# Side-chain replacements in a minibinder against TBR22_10830

The target was the nucleoid-associated protein TBR22_10830 from Acidobacteriota.

Target sequence: MTKADQTGIPKAEGRMTKADEVQMNIQKMMQQAQQMQEKMQRQMAETVIEATAGGGLVSVKVNGAKQLLAITLDPEAVNKDDVEMLQDAILAAVQDAQRKADEKMNSTMSGMLGGLKLPGM

Starting binder sequence: SEKMEKLITIAAELLALYYILAGEEGKEKVEKIKKDFEKAVKEGDEEELIKIIKKIIKEIKKLLKEKGLSFEFLKKALKALEKEFKKVENS

The two are predicted to dock like this:
């Protein structure tokens, strides 16, 4: 004799319904997700990773989003008779910086999301 | 119903994951799907809710592929939610 709506959730007159509780819980979850997204975006922009190669003669900086911020070359790293050595050193420094950025961000953000109680976290 | 409640919970968690991953640039798309989800819940439309869950999973997989290793930790959460969804869908 009790009629339920199509959600299968009973509707209680003059009180917050189960559907209203679900809606409110969704809004709260979305607010938490938005705050987390903003925090993660800020962390990615603020984190700077530096890596070197070629005995310290090549230096590279990236941010947490792996955007290249700077390349610094000591003139001693430049040899026109061996351009390939310089290219390899730059590539190595960039790859190392990007790997470190990935590791740092994955570790940092994984720790932040542990508080959200998402499955597998 | 119990099945409907489980589907709603799975969808909400997937939508939160999607929101985190999509960022500002995907915000409009996430909000549109959120509205469709809320409508499906209000109307008790189980078939539409299942379609929405599948759409969100597809979008999350697409974004994980595009955004790379920085969000690798989210793959574990997605796999857990997919497993739960398949279990509930077949109940």
């Amino acid at each position: 004799m009790t009629k339920a709506d199509q959600t299968g959730i009973p509707k209680a007159e003059g009180r917050m319904t189960k559907a209203d509780e679900v809606q409110m819980n969704i809004q709260k979850m979305m607010q938490q997700a938005q705050q987390m997204q903003e925090k993660m975006q800020r962390q990615m922009a603020e984190t700077v990773i530096e890596a070197t190669a070629g005995g310290g003669l090549v230096s590279v900086k990236v941010n947490g989003a792996k955007q290249l911020l700077a390349i610094t070359l000591d003139p001693e790293a430049v040899n026109k008779d061996d351009v390939e050595m310089l290219q390899d050193a730059i590539l190595a420094a960039v790859q190392d910086a990007q790997r470190k950025a990935d590791e740092k961000m994955n570790s940092t953000m994984s720790g932040m999301l542990g508080g959200l109680k998402l499955p597998g976290m | 119903s119990e099945k409907m409640e489980k589907l709603i919970t799975i969808a909400a968690e997937l939508l939160a994951l999607y929101y985190i991953l999509a960022g500002e640039e995907g915000k409009e798309k996430v909000e549109k799907i959120k509205k469709d989800f809320e409508k499906a819940v209000k109307e008790g439309d189980e078939e539409e809710l299942i379609k929405i869950i599948k759409k969100i999973i597809k979008e999350i997989k697409k974004l994980l592929k595009e955004k790379g290793l920085s969000f690798e930790f989210l793959k574990k959460a997605l796999k857990a939610l997919e497993k739960e969804f398949k279990k509930v869908e077949n109940s």

All structures and binding changes described here were predicted by computation, not observed experimentally.

## Helix 1, helix 4 and the target's C-terminal region

In step 1, the Leu17Ile variant kept the predicted affinity of the parent sequence, meaning the best design so far. Both isomers only grazed target Leu118 from helix 1, so moving the branch point probably mattered little. The replacement was not kept.

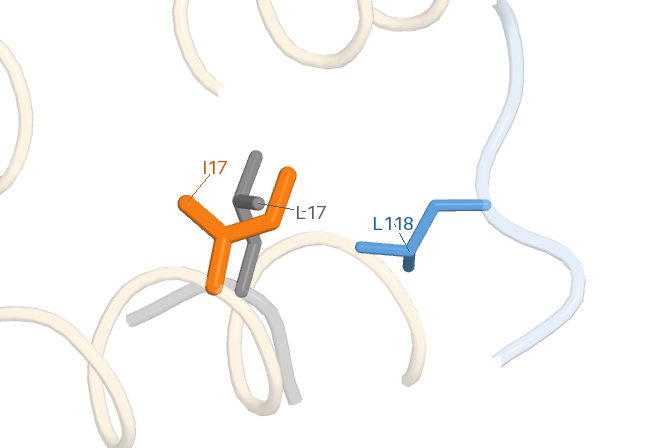
Leu17Ile beside target Leu118, with the old side chain in gray, the new one in orange and the target in blue. The close-ups each come from a single predicted structure, whose polar contacts are dashed; the text goes by what most predictions agree on, which may be fewer bonds.

According to the prediction, Phe73Gln in step 2 made the binder no better or worse at holding the target. In helix 4, Phe73 had lain against target Asn106, Met109, Ser110 and Leu113, with a backbone hydrogen bond to Asn106. Glutamine reached only target Ser110 and Met121, but new contacts elsewhere, including binder Ile20 with target Met109, may have compensated. The parent sequence stayed.

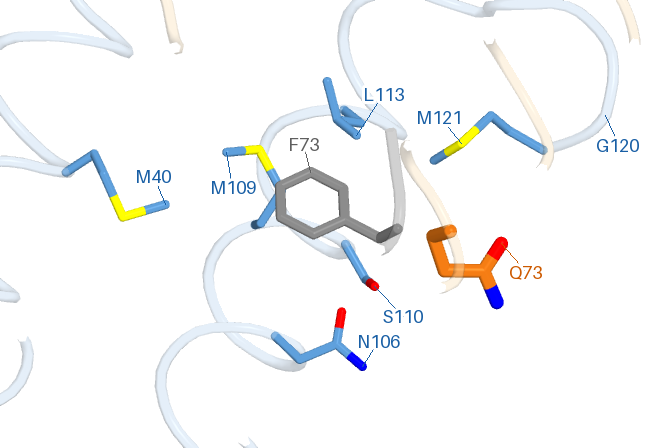
Phe73Gln among target residues including Asn106, Ser110, Leu113 and Met121.

In step 3, Glu13Ser rendered the modelled binder more potent at binding and was carried forward. Glutamate had rested against target Met29 and Pro119, whereas serine only brushed these and Leu118. Binder Ile8 gained target Val22 and Ile26, and binder Thr9 gained Pro119. Removing a long, charged side chain from nonpolar surroundings may have let helix 1 settle better.

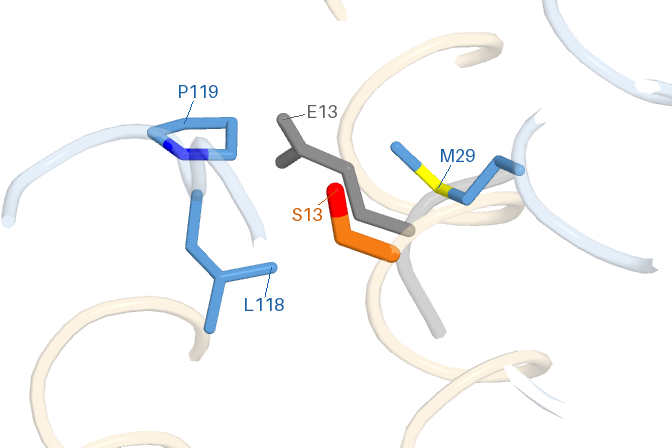
Glu13Ser with target Met29, Leu118 and Pro119.

The predicted outcome of Phe73Leu with Ala77Asn, in step 4, was a loss of binding, and the pair was dropped. Leucine retained only target Leu113 among the ring's partners, while the polar Asn77 took over alanine's contact with the hydrophobic target Met121. Either change could have been responsible.

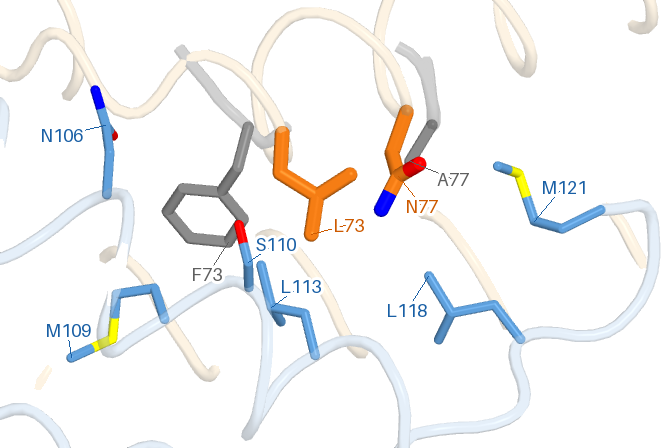
Phe73Leu and Ala77Asn with target residues including Met109, Leu113 and Met121.

In step 5, Glu38Gln with Phe73Met was predicted to be on par with the parent sequence and was not adopted. In helix 2, Glu38 had hardly reached target Gln27, whereas Gln38 met target Gln23 and formed a backbone hydrogen bond with it. Met73 held only target Ser110, so gains and losses may have balanced.

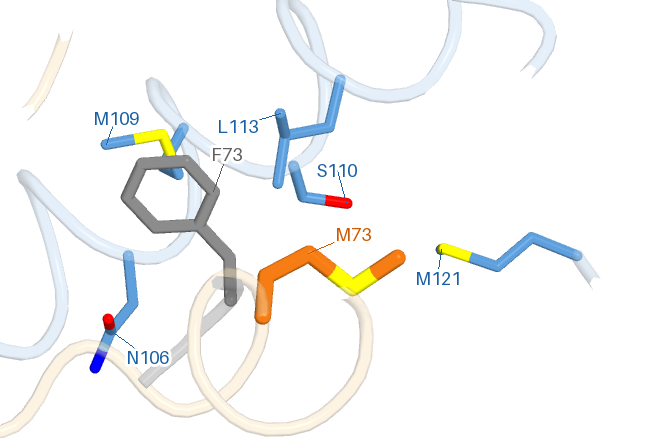
Phe73Met near target Asn106, Met109, Ser110, Leu113 and Met121.

The Ser13Leu and Phe73Gln variant of step 6 lost predicted affinity and was discarded. Leu13 pressed against target Met29 and Leu118, and Gln73 kept only target Ser110. Binder Ile8 lost target Ile26, and binder Thr9 lost Pro119. Since Phe73Gln alone had been neutral in the starting design, renewed bulk at position 13 was the likelier cause.

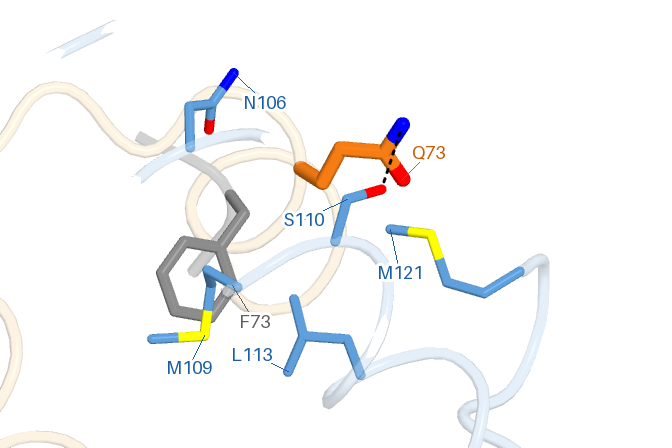
Phe73Gln facing target Asn106, Met109, Ser110, Leu113 and Met121.

## The binder loop and the target's methionine-rich surface

In step 7, Leu69Pro with Phe71Tyr made the binder better at holding the target, according to the prediction, and both entered the parent sequence. These loop positions kept their partners: target Asp102 for residue 69, and target Met40 and Met44 for residue 71. The contacts did not explain the gain, although proline can stiffen a loop and tyrosine's hydroxyl can suit a partly exposed site.

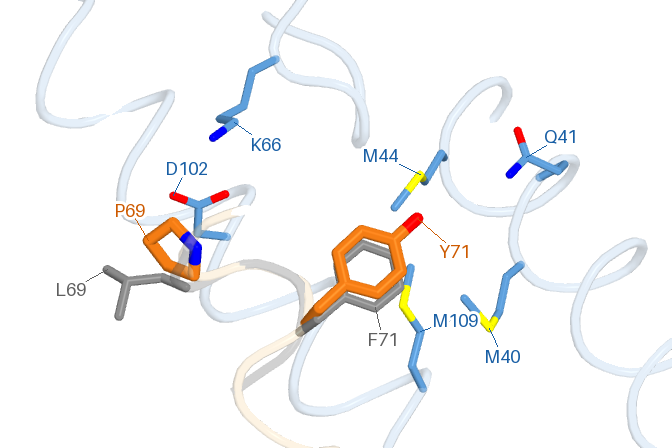
Leu69Pro and Phe71Tyr with target residues including Met40, Met44 and Asp102.

Tyr19Ser with Leu74Asn, in step 8, was predicted to render the binder far less potent and was rejected. Tyr19 had covered target Met30 and Gln34, and Leu74 had met target Leu113. The variant could not be placed reliably on the target. Both replacements traded nonpolar surface for a small polar group, a plausible cause that could not be assigned to either alone.

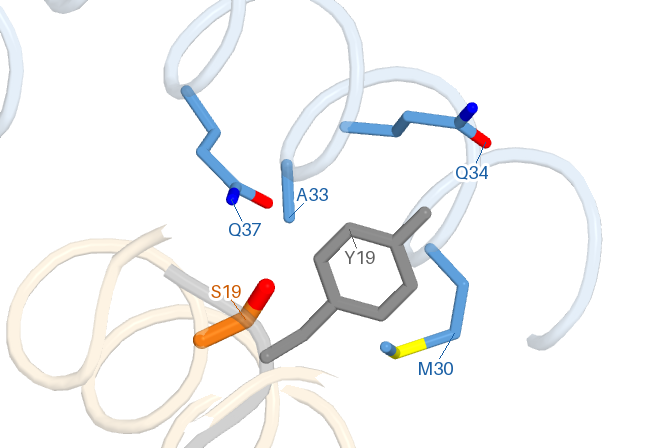
Tyr19Ser with target Met30, Ala33, Gln34 and Gln37.

In step 9, the computed outcome of Ser13Ile with Phe73Leu was a large loss of binding, and neither was kept. Ile13 added target Met29 and Leu118 to serine's contact with Pro119, while Leu73 retained only target Asn106 and Ser110. Binder Ile20 and Tyr71 both lost target Met40. The result again suggested that bulk at position 13 was unfavorable, although Leu73 had also appeared in an earlier losing pair.

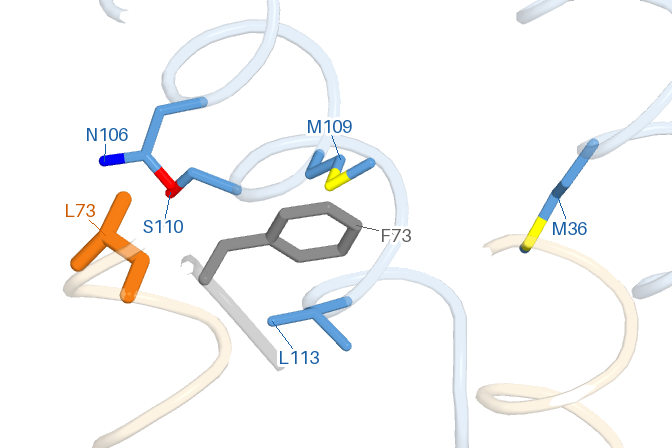
Phe73Leu beside target Met36, Asn106, Met109, Ser110 and Leu113.

Step 10 combined Glu5Gln and Ile20Val, leaving predicted binding level with the parent sequence, which was retained. Gln5 gave up a salt bridge to target Lys18, and the shorter Val20 still reached target Ala33, Met36 and Met40. The salt bridge appeared dispensable, and valine seemed an adequate hydrophobic substitute.

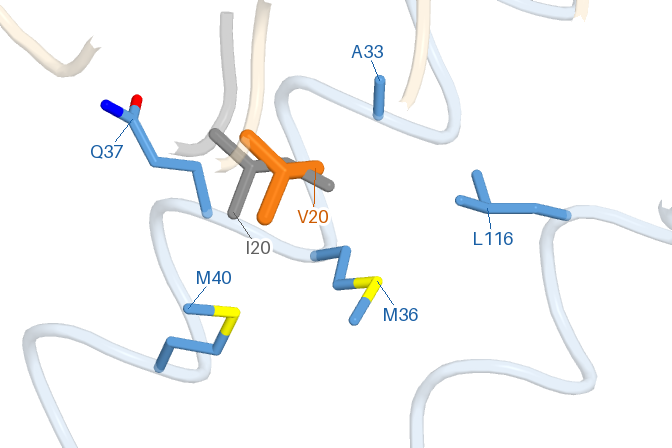
Ile20Val with target residues including Ala33, Met36 and Met40.

The Phe37Leu and Tyr71Ile variant of step 11 lost predicted affinity and was set aside. Leu37 preserved the helix 2 contact with target Ile26, but Ile71 left target Met40 and Met44 and only skimmed Asn106. Binder Pro69 and Ser70 also let go of target Asp102, suggesting that a short, branched residue anchored the loop less well than a ring.

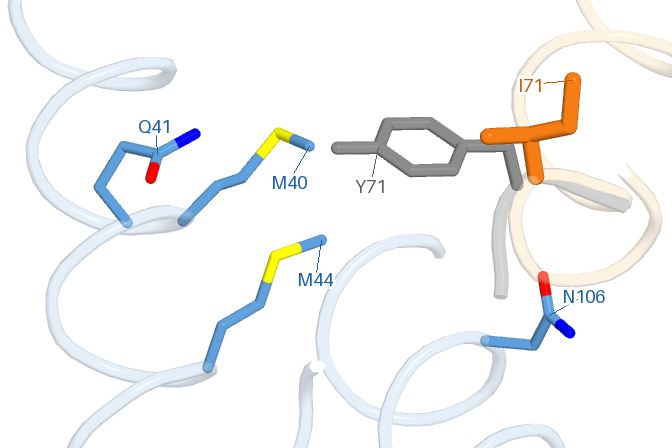
Tyr71Ile with target Met40, Gln41, Met44 and Asn106.

According to the prediction, Tyr71Met with Glu84Gln in step 12 made the binder worse at holding the target, so the parent sequence stood. Met71 kept target Met40 but not Met44, and Gln84 in helix 4 kept target Gly120 but not Pro119. The hydrogen bond from binder Ser70 to target Asp102 was lost again. This fitted a preference for an aromatic residue at position 71, though Glu84Gln may have contributed.

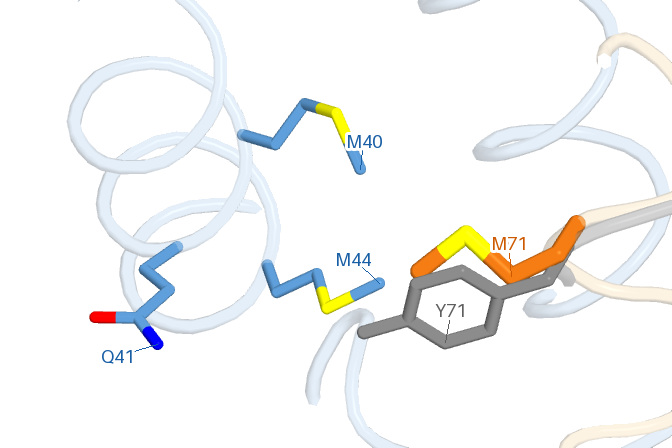
Tyr71Met with target Met40, Gln41 and Met44.

## The helical faces and the junction of the loop with helix 4

In step 13, Leu74Lys rendered the modelled binder far less potent and was rejected. Leucine had sat against target Leu113, and the lysine variant gave no dependable bound structure. This single replacement showed that position 74 was sensitive, probably because a charge is costly to bury against a hydrophobic surface.

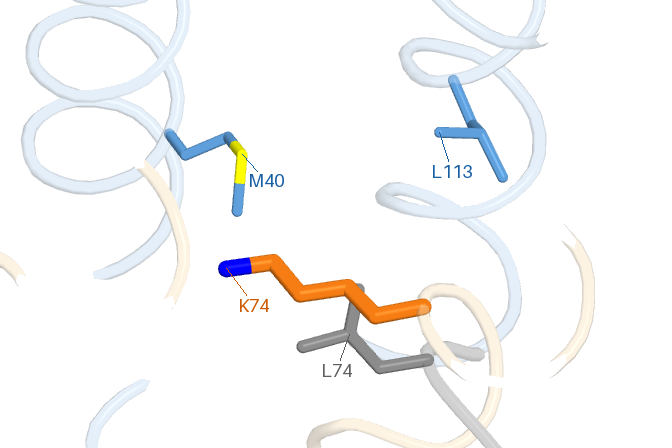
Leu74Lys with target Met40 and Leu113.

The predicted outcome of Ala80Val, in step 14, was no real change in binding, and alanine stayed. Valine added target Gly120 to the existing contact with Met121, while binder Glu84 lost target Pro119. The target's terminal loop apparently accommodated the extra bulk without benefit.

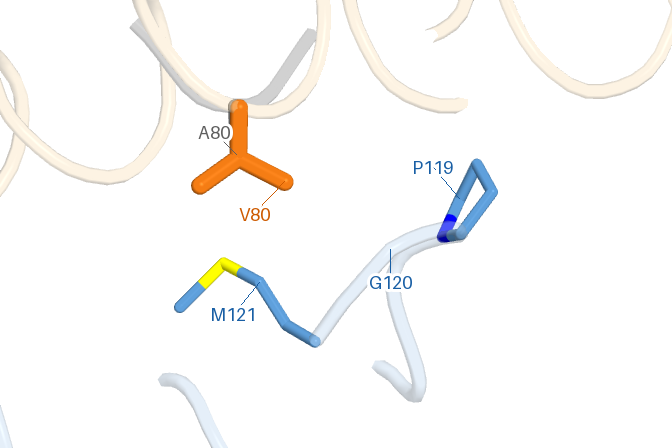
Ala80Val against target Pro119, Gly120 and Met121.

In step 15, Tyr19His was expected to bind about as tightly as the parent sequence and was not carried forward. Histidine maintained the contacts with target Met30 and Gln34, added Ala33 and formed a hydrogen bond to Gln34. A smaller ring thus seemed sufficient, and the new bond may merely have replaced one to water.

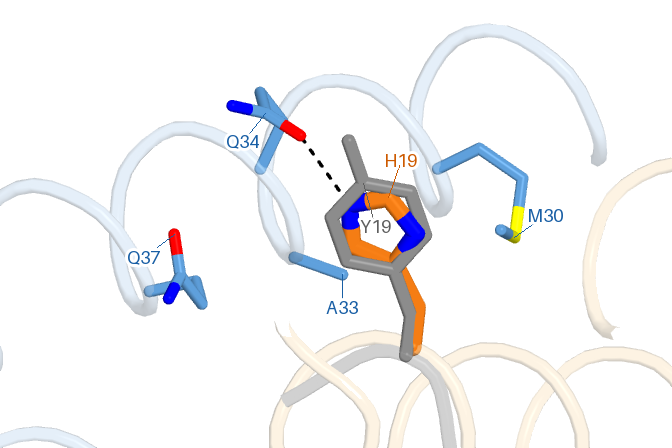
Tyr19His with target Met30, Ala33, Gln34 and Gln37.

The Phe73Tyr variant of step 16 lost predicted affinity and was dropped. Tyrosine kept target Ser110 and Leu113 and reached Met121, but lost Met36, Met109 and Asn106, including the backbone hydrogen bond. Binder Tyr71 also lost target Met40. The added hydroxyl may have prevented the rigid ring from sitting where phenylalanine had.

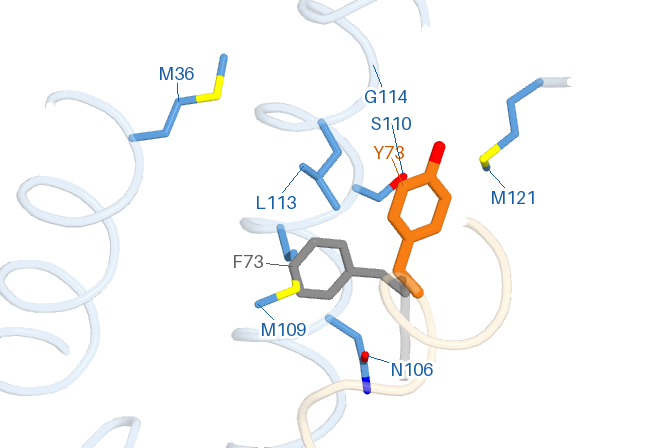
Phe73Tyr among target residues including Met36, Asn106, Ser110, Leu113 and Met121.

In step 17, Phe37Leu with Pro69Leu made the modelled binder no better or worse at holding the target, and neither was adopted. Leu37 still met target Ile26, while Leu69 kept target Asp102 and added a backbone hydrogen bond to Asn106. This tolerance pointed indirectly to position 71 as the main factor in steps 7 and 11.

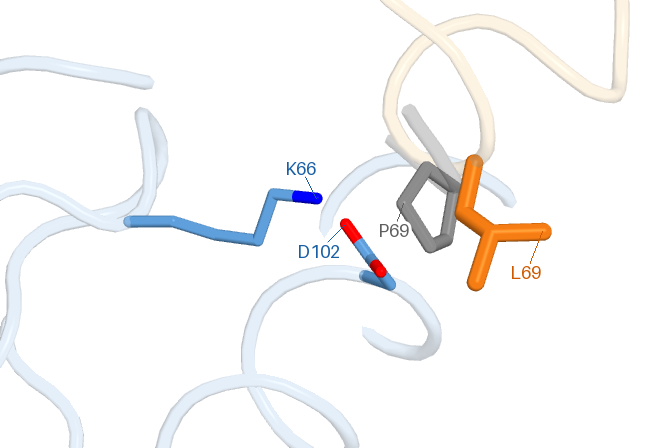
Pro69Leu with target Lys66 and Asp102.

Phe37Met with Phe73Glu, in step 18, was predicted to leave the binder equally potent, and the parent sequence remained. Met37 preserved the contact with target Ile26, and Glu73 kept only target Met109 and Ser110. Binder Lys34 gained target Ile26 and a hydrogen bond to Gln27, which may have compensated. Despite its broad contacts, the Phe73 ring again appeared dispensable.

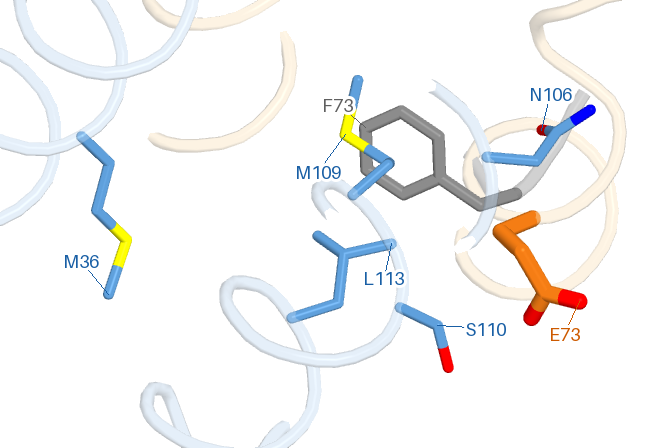
Phe73Glu near target Met36, Asn106, Met109, Ser110 and Leu113.

In step 19, the predicted outcome of Phe73Gly with Leu74Phe was a large gain in binding, and both were kept. Gly73 retained just the backbone hydrogen bond to target Asn106. Where Leu74 had touched only target Leu113, Phe74 also engaged Met36, Met40 and Met109. Binder Tyr71 exchanged target Met40 for Met109. Removing one ring may have made room for a better-placed ring next door, among flexible methionines, but neither replacement was tested alone.

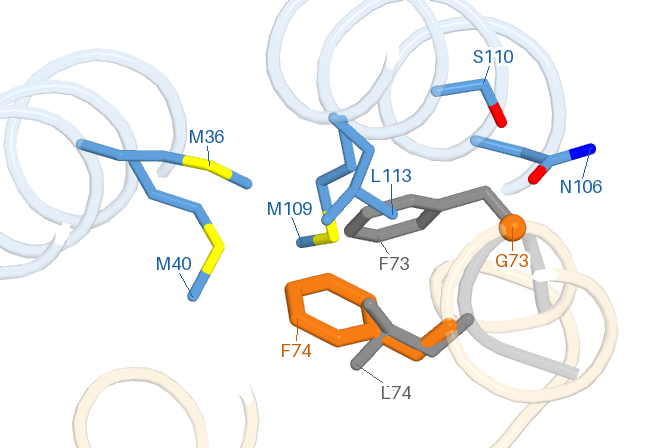
Phe73Gly and Leu74Phe with target Met36, Met40, Asn106, Met109, Ser110 and Leu113.

## The whole interface

The best design came from step 19 and carried Glu13Ser, Leu69Pro, Phe71Tyr, Phe73Gly and Leu74Phe. It was predicted to bind far better than the starting design, with a confidently modelled interface.

Final binder sequence: SEKMEKLITIAASLLALYYILAGEEGKEKVEKIKKDFEKAVKEGDEEELIKIIKKIIKEIKKLLKEKGPSYEGFKKALKALEKEFKKVENS

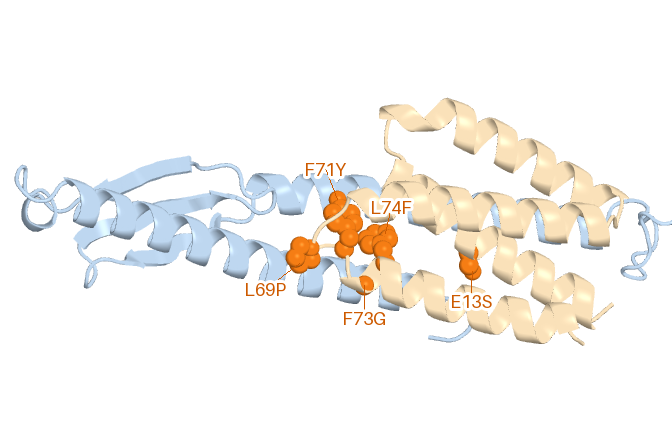
The final complex, with the target in pale blue, the binder in pale orange and the side chains that differ from the start as orange spheres.

The predictions favored a hydrophobic anchor at binder position 74, best supplied by phenylalanine paired with Gly73 and set against target Met36, Met40, Met109 and Leu113. They also favored an aromatic residue at position 71 near target Met44, with binder Ser70 hydrogen-bonded to target Asp102. At position 13, near target Met29 and Pro119, a small serine was preferred.

Supporting contacts came from tyrosine or histidine at binder position 19, isoleucine or valine at 20, and a hydrophobic residue at 37 facing target Ile26. The clearest replacements to avoid were lysine at 74 and tyrosine at 73. On the weaker evidence of paired replacements, the predictions also disfavored bulky aliphatic residues at 13, nonaromatic residues at 71, leucine at 73, and small polar residues at 19 and 74 together.